# Changing an antibody Fv against a phage tail assembly chaperone

The target is a phage tail assembly chaperone from Thalassolituus: MSEETGKKIGLTIGEDELRFNVSLSAYNNCLNSMTESNKVAPSFNFAIATVHPEDKEKLMVWLDQGLATDIAGHLMTEFRPKVQITVKA

The starting Fv, numbered sequentially along each chain: VH: EVQLLESGGGLVQPGGSLRLSCAASGFIDSFAFMAWVRQAPGKGLEWVSRIYSSDGSTHYADSVKGRFTISRDNSKNTLYLQMNSLRAEDTAVYYCAGQRDDDDDDYSYGGYGYFDHWGQGTLVTVSS VL: DIQMTQSPSSLSASVGDRVTITCRASQSIYNLLAWYQQKPGKAPKLLIYKATSLQTGVPSRFSGSGSGTEFSLTISGLQPDDFATYYCQQSRIHPWTFGQGTKVEIK

Predicted starting complex, target first:
Amino acid sequence: MSEETGKKIGLTIGEDELRFNVSLSAYNNCLNSMTESNKVAPSFNFAIATVHPEDKEKLMVWLDQGLATDIAGHLMTEFRPKVQITVKA
Amino acid sequence: EVQLLESGGGLVQPGGSLRLSCAASGFIDSFAFMAWVRQAPGKGLEWVSRIYSSDGSTHYADSVKGRFTISRDNSKNTLYLQMNSLRAEDTAVYYCAGQRDDDDDDYSYGGYGYFDHWGQGTLVTVSS
Amino acid sequence: DIQMTQSPSSLSASVGDRVTITCRASQSIYNLLAWYQQKPGKAPKLLIYKATSLQTGVPSRFSGSGSGTEFSLTISGLQPDDFATYYCQQSRIHPWTFGQGTKVEIK
Repeated sequence: MSEETGKKIGLTIGEDELRFNVSLSAYNNCLNSMTESNKVAPSFNFAIATVHPEDKEKLMVWLDQGLATDIAGHLMTEFRPKVQITVKA
Repeated sequence: EVQLLESGGGLVQPGGSLRLSCAASGFIDSFAFMAWVRQAPGKGLEWVSRIYSSDGSTHYADSVKGRFTISRDNSKNTLYLQMNSLRAEDTAVYYCAGQRDDDDDDYSYGGYGYFDHWGQGTLVTVSS
Repeated sequence: DIQMTQSPSSLSASVGDRVTITCRASQSIYNLLAWYQQKPGKAPKLLIYKATSLQTGVPSRFSGSGSGTEFSLTISGLQPDDFATYYCQQSRIHPWTFGQGTKVEIK
């Protein structure tokens, strides 16, 4: 009851294996914070908020290299369910 | 509101041991992490150790590594610090602290690493 | 280890003054910085997290700014309740470290 449900997502970045747990709340917060002129900070915050605690320092090395939006993009893509949405005829 | 209450401090001789307890008034699992932070008399704050709720992983300051052990018992809503081989420089008020993220920022596994809840502290004095 | 250096170590100010405390990190910590207030005999209290975000219940006269290696805490219109010691803290790299503190005293 004290745990929040999230989707566990693993990323391989270079030779590093990083673990993330992405909840709907974190996903929505990232989307709601993004604008056309402000994508890096929300992406950085999203990655930090969702990374497994033991992988945080590895993540920071990649964030130093400007990969915040790339990492967030992959996490968001993997979070979304792979279902078709069609308009009812 | 969750409250934290430390106990177990006291006077101990060098080389001795103490176990500190921190009782939480709510579910201890609701914290992203919990930690011990100490403050020597008249000095600043020093982080000692933390334990993440997500996987139970621990980390220690170099000054206490190998001598102190952080642990928790979720069924008792209690955080512990076992302190062995105590030294005079371990004399301090020991605070139990944690990150709960009660705010709209909402959803952090503790990656930001700040302490929004603190206990009142318990004094440990290491002296002959 | 990341060293956090606060400036000044102490200051004297009057009620109503605007005071600014700075905190410098020995290497970039991005926005992973928090500010705490501590009164004698009491536990620290969180004021600012993520460098600029105001904790719930903290008066709006407190504000944080900065990123990277240089950070500031500003109190606009100092009140009697604000005379305390202030600490910054980084969480980029273990060990998590605090600045040495800045004591704000009544003039």

All structures and binding effects here are computed predictions, not measurements.

## Step 1: VH D105→S and VL S91→R

Problem. VH D105 and VL S91 form backbone hydrogen bonds to target N29 and K56, respectively. Does changing them to serine and arginine make the association less stable?

Solution. Yes, it is predicted to be far less stable, and the starting design remains the baseline. No reliable pose emerges. Arginine may crowd the space near target K56, but the two changes cannot be judged separately.

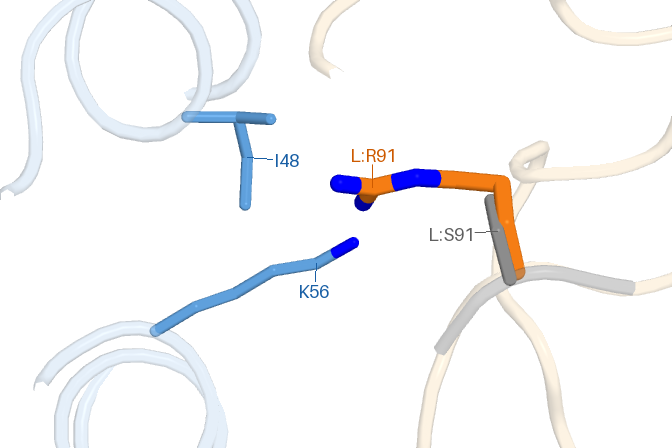
VL S91→R overlaid on the baseline pose, with the old side chain gray, the new one orange, and target I48 and K56 blue. Throughout, dashed lines are the polar contacts of just the one model drawn; some don't hold up in repeat predictions, and the text doesn't count them.

## Step 2: VL H94→R

Problem. VL H94 hydrogen-bonds to target E57 through both backbone and side chain. How does arginine affect the thermodynamic favourability of binding?

Solution. Predicted favourability falls sharply, so histidine stays. The variant cannot be placed with confidence. Although arginine complements glutamate in charge, its length probably suits these close hydrogen bonds poorly.

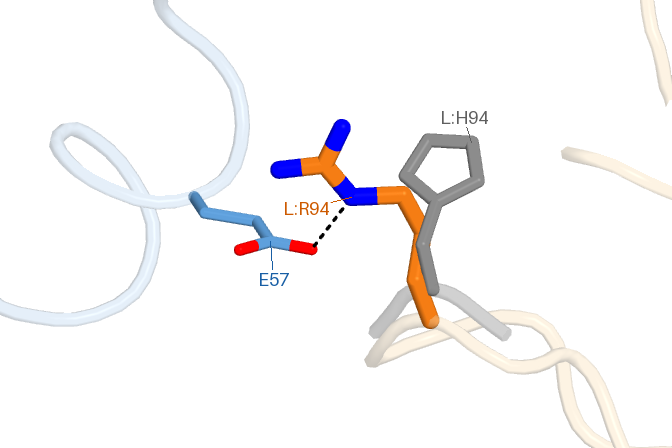
VL H94→R with target E57.

## Step 3: VH S57→R

Problem. VH S57, in CDR-H2, lies against target E54 and hydrogen-bonds to it. Is arginine here harmful or helpful?

Solution. Harmful, according to the prediction, and the change is dropped. The new contacts are uncertain, but a short polar residue may fit beside target E54 better than a long charged one.

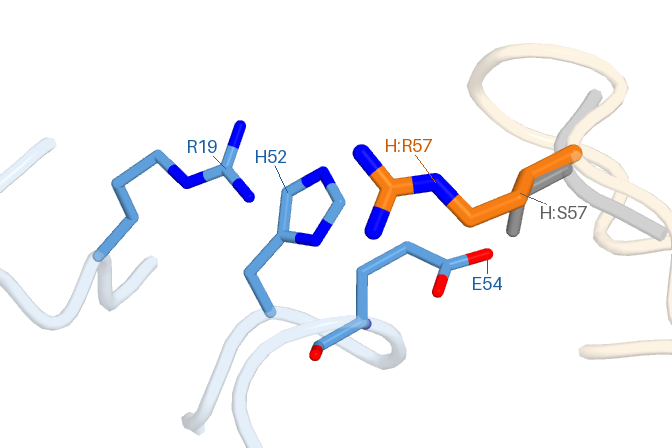
VH S57→R overlaid on the baseline pose, with target R19, H52 and E54.

## Step 4: VH S108→D

Problem. VH S108, in CDR-H3, only grazes target A49. Is the aspartate variant a stronger binder than the baseline?

Solution. Yes, it is predicted to be stronger and becomes the baseline. VH D108 rests against target A49, and VH Y112 gains a hydrogen bond to target N45. With no salt bridge appearing, better seating of the loop is a plausible cause.

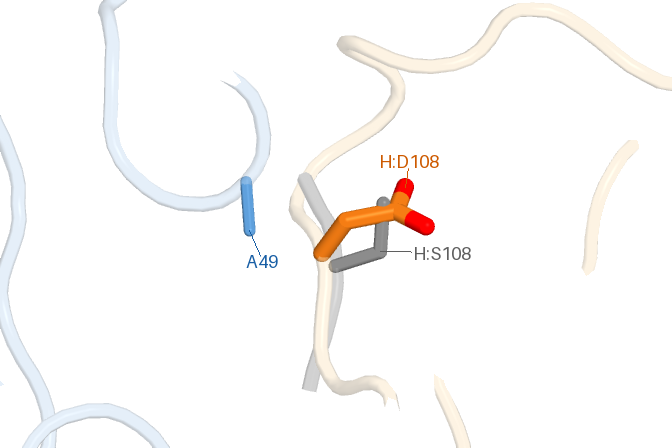
VH S108→D with target A49.

## Step 5: VH Y112→W and VL I93→D

Problem. VH Y112 contacts target N45, I48 and A49 and hydrogen-bonds to the first, while VL I93 brushes target E57. Could tryptophan and aspartate, respectively, cost the binder some grip?

Solution. No, the modelled grip tightens, and both changes enter the baseline. VH W112 lies against target N45 and I48 without the hydrogen bond, VL D93 has no lasting contact, and VH Y109 now meets target T50. The larger ring may cover the target helix better, though neither change can be credited alone.

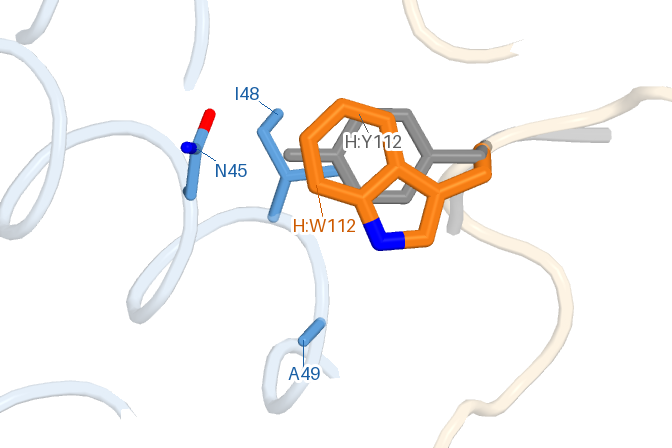
VH Y112→W with target N45, I48 and A49.

## Step 6: VL Y30→F

Problem. VL Y30, in CDR-L1, sits against target F44, M60 and D64, hydrogen-bonding to that aspartate's side chain and backbone. Does the phenylalanine variant retain less affinity than the baseline?

Solution. Yes, it is predicted to retain less, so tyrosine stays. The ring keeps its neighbours, but its hydrogen bonds vanish. Elsewhere, VL L32 gains contact with target F44, and VH Y109 loses a hydrogen bond to target N21. The missing hydroxyl is the likeliest cause.

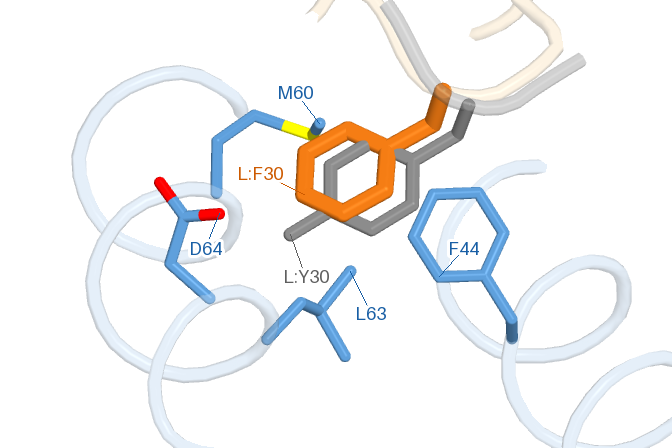
VL Y30→F with target F44, M60, L63 and D64.

## Step 7: VH G111→R

Problem. VH G111, in CDR-H3, makes a backbone hydrogen bond to target K56. Does arginine make the association less stable?

Solution. Yes, computed stability drops, and glycine is kept. Yet arginine preserves that bond, forms a salt bridge with target E3, contacts target I48, A49, V51 and P53, and hydrogen-bonds to the valine's backbone. VH Y109 loses touch with target T50, but the contacts hardly explain the result. The loop may need glycine's small size or backbone freedom.

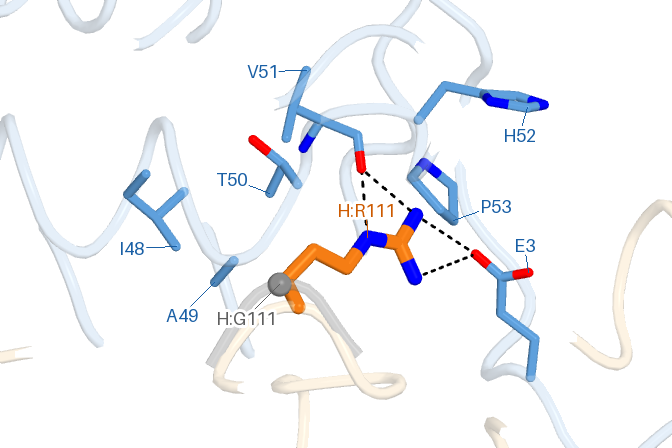
VH G111→R with target E3 and the stretch from I48 to P53.

## Step 8: VH Y107→M and VH W112→Y

Problem. VH Y107 leans on target E4, and VH W112 on target N45 and I48. How do methionine at the first and a return to tyrosine at the second affect the favourability of binding?

Solution. It goes down steeply in the prediction, and neither change is kept. VH M107 makes only glancing contacts, while VH Y112 regains hydrogen bonding to target N45 and contact with target A49. Together with step 5, this suggests that ring size matters more here than a hydroxyl, although methionine may share the blame.

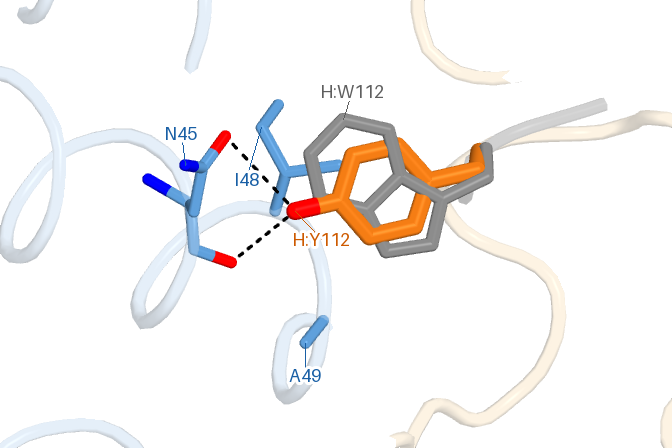
VH W112→Y with target N45, I48 and A49.

## Step 9: VL Y30→F and VL R92→T

Problem. Both VL residues touch target M60 and hold target D64, the tyrosine by hydrogen bonds and the arginine by a salt bridge. Is changing them to phenylalanine and threonine harmful or helpful?

Solution. Very harmful, the prediction suggests, so the baseline stands. No dependable pose is found. The loss exceeds that of step 6, plausibly because target D64 is now deprived of both polar partners.

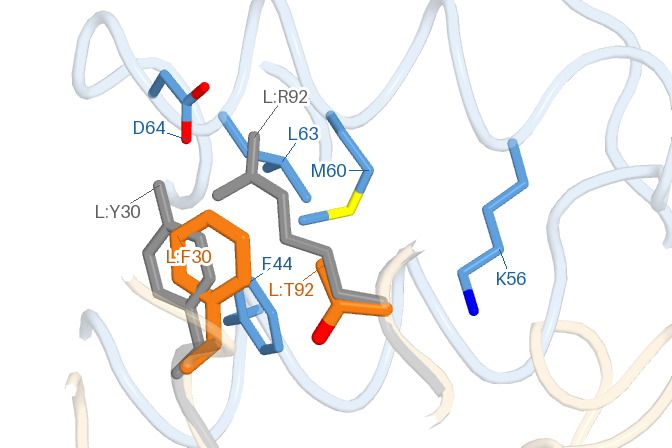
VL Y30→F and R92→T overlaid on the baseline pose, with target F44, K56, M60, L63 and D64.

## Step 10: VH G111→K

Problem. VH G111 meets target K56 through a backbone hydrogen bond. Is the lysine variant a stronger binder than the baseline?

Solution. No, it is predicted to be much weaker and is set aside. The pose shifts, and lysine finds no stable partner. VH W112 and VL Y30 gain contacts, but VH Y52 and S57 lose their packing against target P53 and E54, and VH Y109 loses its hydrogen bond to target N21. As in step 7, a long side chain seems hard to accommodate.

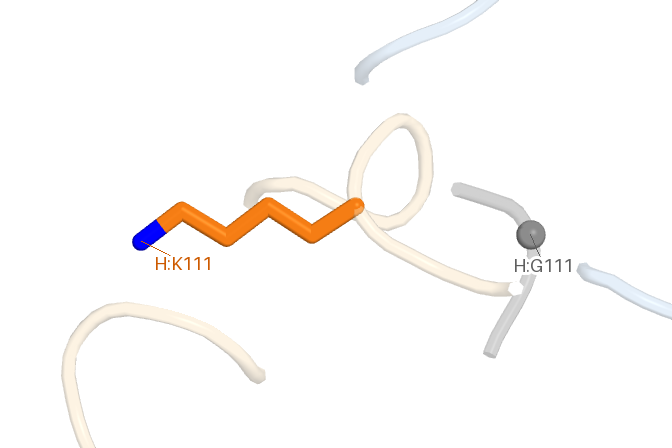
VH G111→K with the baseline binder overlaid on the new pose and no target residue near enough to draw.

## Step 11: VH G111→E and VL N31→F

Problem. VH G111 hydrogen-bonds through its backbone to target K56, and VL N31 hydrogen-bonds to target N45. Could glutamate and phenylalanine, respectively, cost the binder some grip?

Solution. Yes, the predicted grip loosens greatly, and both are discarded. The pose is too uncertain to read. Replacing the glycine may again disturb the loop, and phenylalanine cannot supply asparagine's hydrogen bond, so either could be responsible.

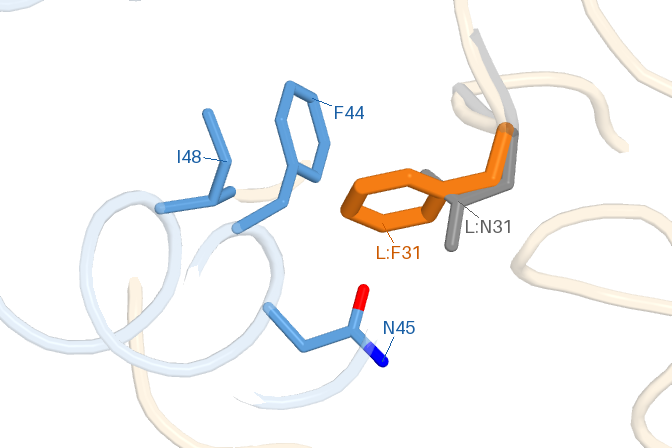
VL N31→F overlaid on the baseline pose, with target F44, N45 and I48.

## Step 12: VL P95→L

Problem. VL P95, in CDR-L3, has no persistent contact with the target. Does the leucine variant retain less affinity than the baseline?

Solution. No, it holds more predicted affinity and becomes the baseline. Leucine also stays clear of the target, but neighbouring VL H94 now nestles against target E57, and VH H59 gains a hydrogen bond to target E54. Removing proline's constraint may let nearby residues settle more favourably.

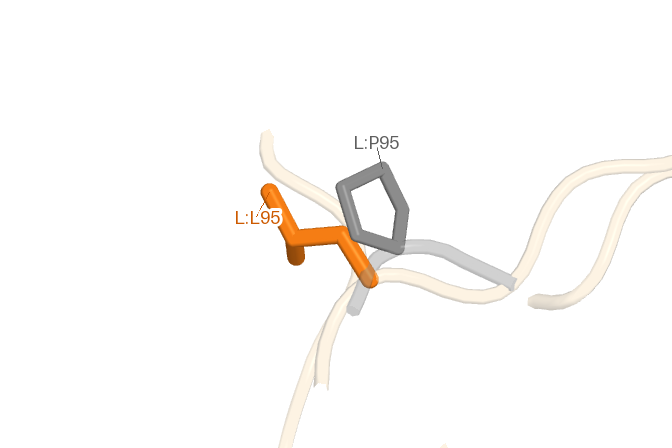
VL P95→L, with no target residue near enough to draw.

## Step 13: VH Y107→L and VL Y30→F

Problem. VH Y107 now rests on target S23, while VL Y30 contacts target F44 and M60 and hydrogen-bonds to target D64. Do leucine and phenylalanine, respectively, make the association less stable?

Solution. Yes, the modelled association is less stable, and the baseline is unchanged. VH L107 merely skims the target, VL F30 lacks the hydrogen bonds, and VL L32 trades target M60 for F44. Given step 6, the lost VL hydroxyl could be explanation enough.

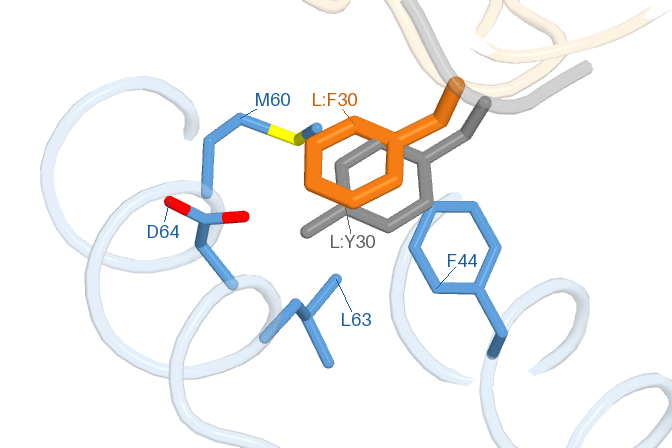
VL Y30→F beside target F44, M60, L63 and D64.

## Step 14: VH Y107→S and VH Y114→W

Problem. In CDR-H3, VH Y107 contacts target S23, and VH Y114 has no regular target partner. How do serine and tryptophan, respectively, affect the favourability of binding?

Solution. Predicted favourability goes up, and both join the baseline. VH S107 only brushes target A49, and VH W114 makes no lasting contact, so the contacts do not explain the gain. Either change might influence the loop's shape.

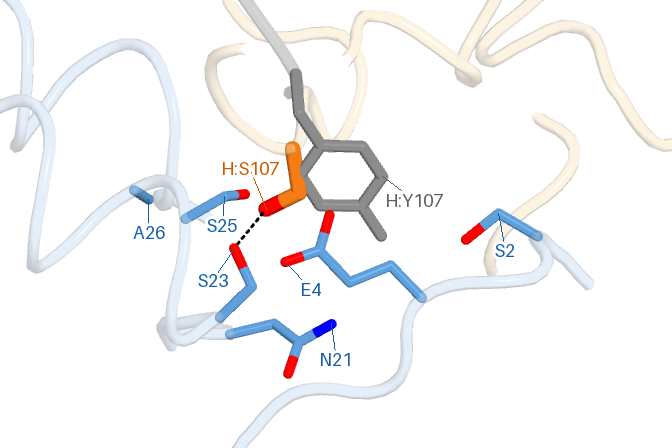
VH Y107→S with target S2, E4, N21, S23, S25 and A26.

## Step 15: VH S54→F and VL Y30→F

Problem. VH S54, in CDR-H2, lightly touches target M1, H52 and P53. VL Y30 lies against target F44 and M60 and hydrogen-bonds to target D64. Is phenylalanine at both positions harmful or helpful?

Solution. Very harmful, by prediction, and neither is kept. VH F54 presses on target H52, while VH D55 loses its packing there and VH S57 loses its hydrogen bond to target E54. VL F30 reaches target L63 but cannot hydrogen-bond to target D64. VH D103 gains a backbone hydrogen bond to target S25, yet it and VL D93 approach like charges, target E4 and E57. A disturbed CDR-H2 may compound the loss of the hydroxyl.

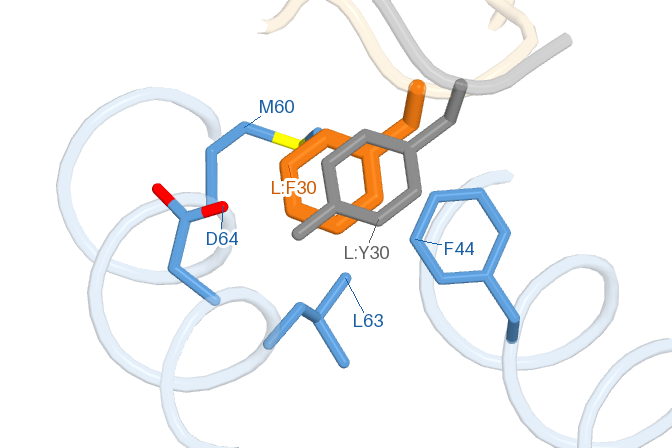
VL Y30→F among target F44, M60, L63 and D64.

## The final design

The best design comes from step 14 and is predicted to bind far better than the start. It carries VH Y107→S, S108→D, Y112→W and Y114→W, with VL I93→D and P95→L.

Its sequence: VH: EVQLLESGGGLVQPGGSLRLSCAASGFIDSFAFMAWVRQAPGKGLEWVSRIYSSDGSTHYADSVKGRFTISRDNSKNTLYLQMNSLRAEDTAVYYCAGQRDDDDDDSDYGGWGWFDHWGQGTLVTVSS VL: DIQMTQSPSSLSASVGDRVTITCRASQSIYNLLAWYQQKPGKAPKLLIYKATSLQTGVPSRFSGSGSGTEFSLTISGLQPDDFATYYCQQSRDHLWTFGQGTKVEIK

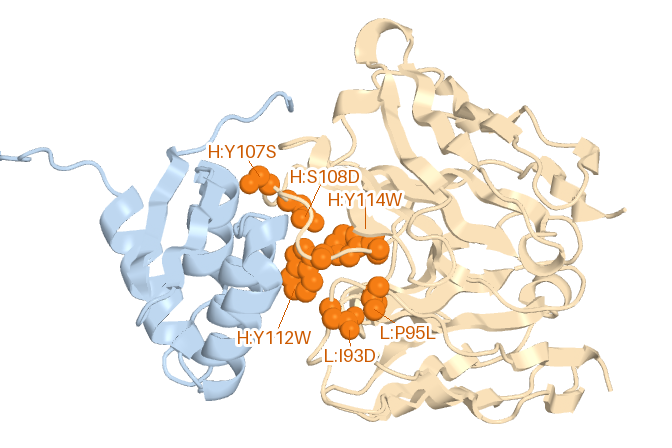
The final complex, with the target pale blue, the binder pale orange, and side chains that differ from the start as orange spheres.

## What this target wants from a binder

The predictions favour aromatic rings against the target's helices, supported by well-placed polar groups. VH W112 covers target N45, I48 and A49, while VH Y52 and Y109, neither varied, meet target P53. VL position 30 is better served by tyrosine than phenylalanine, offering a ring for target F44 and M60 and a hydroxyl for target D64, which also pairs with VL R92.

They also favour glycine at VH 111 by target K56, serine at VH 57 by target E54, and histidine at VL 94 by target E57. VL N31 and S91 appear worth keeping for their bonds to target N45 and K56, though each is changed only alongside another residue. Gains come from aspartate at VH 108 and, apparently indirectly, leucine at VL 95; the other retained changes are supported only as pairs.

The predictions argue against long charged residues at VH 111, against stripping target D64 of its polar partners, and against replacing a compact hydrogen-bonding residue with arginine simply because a target glutamate is near.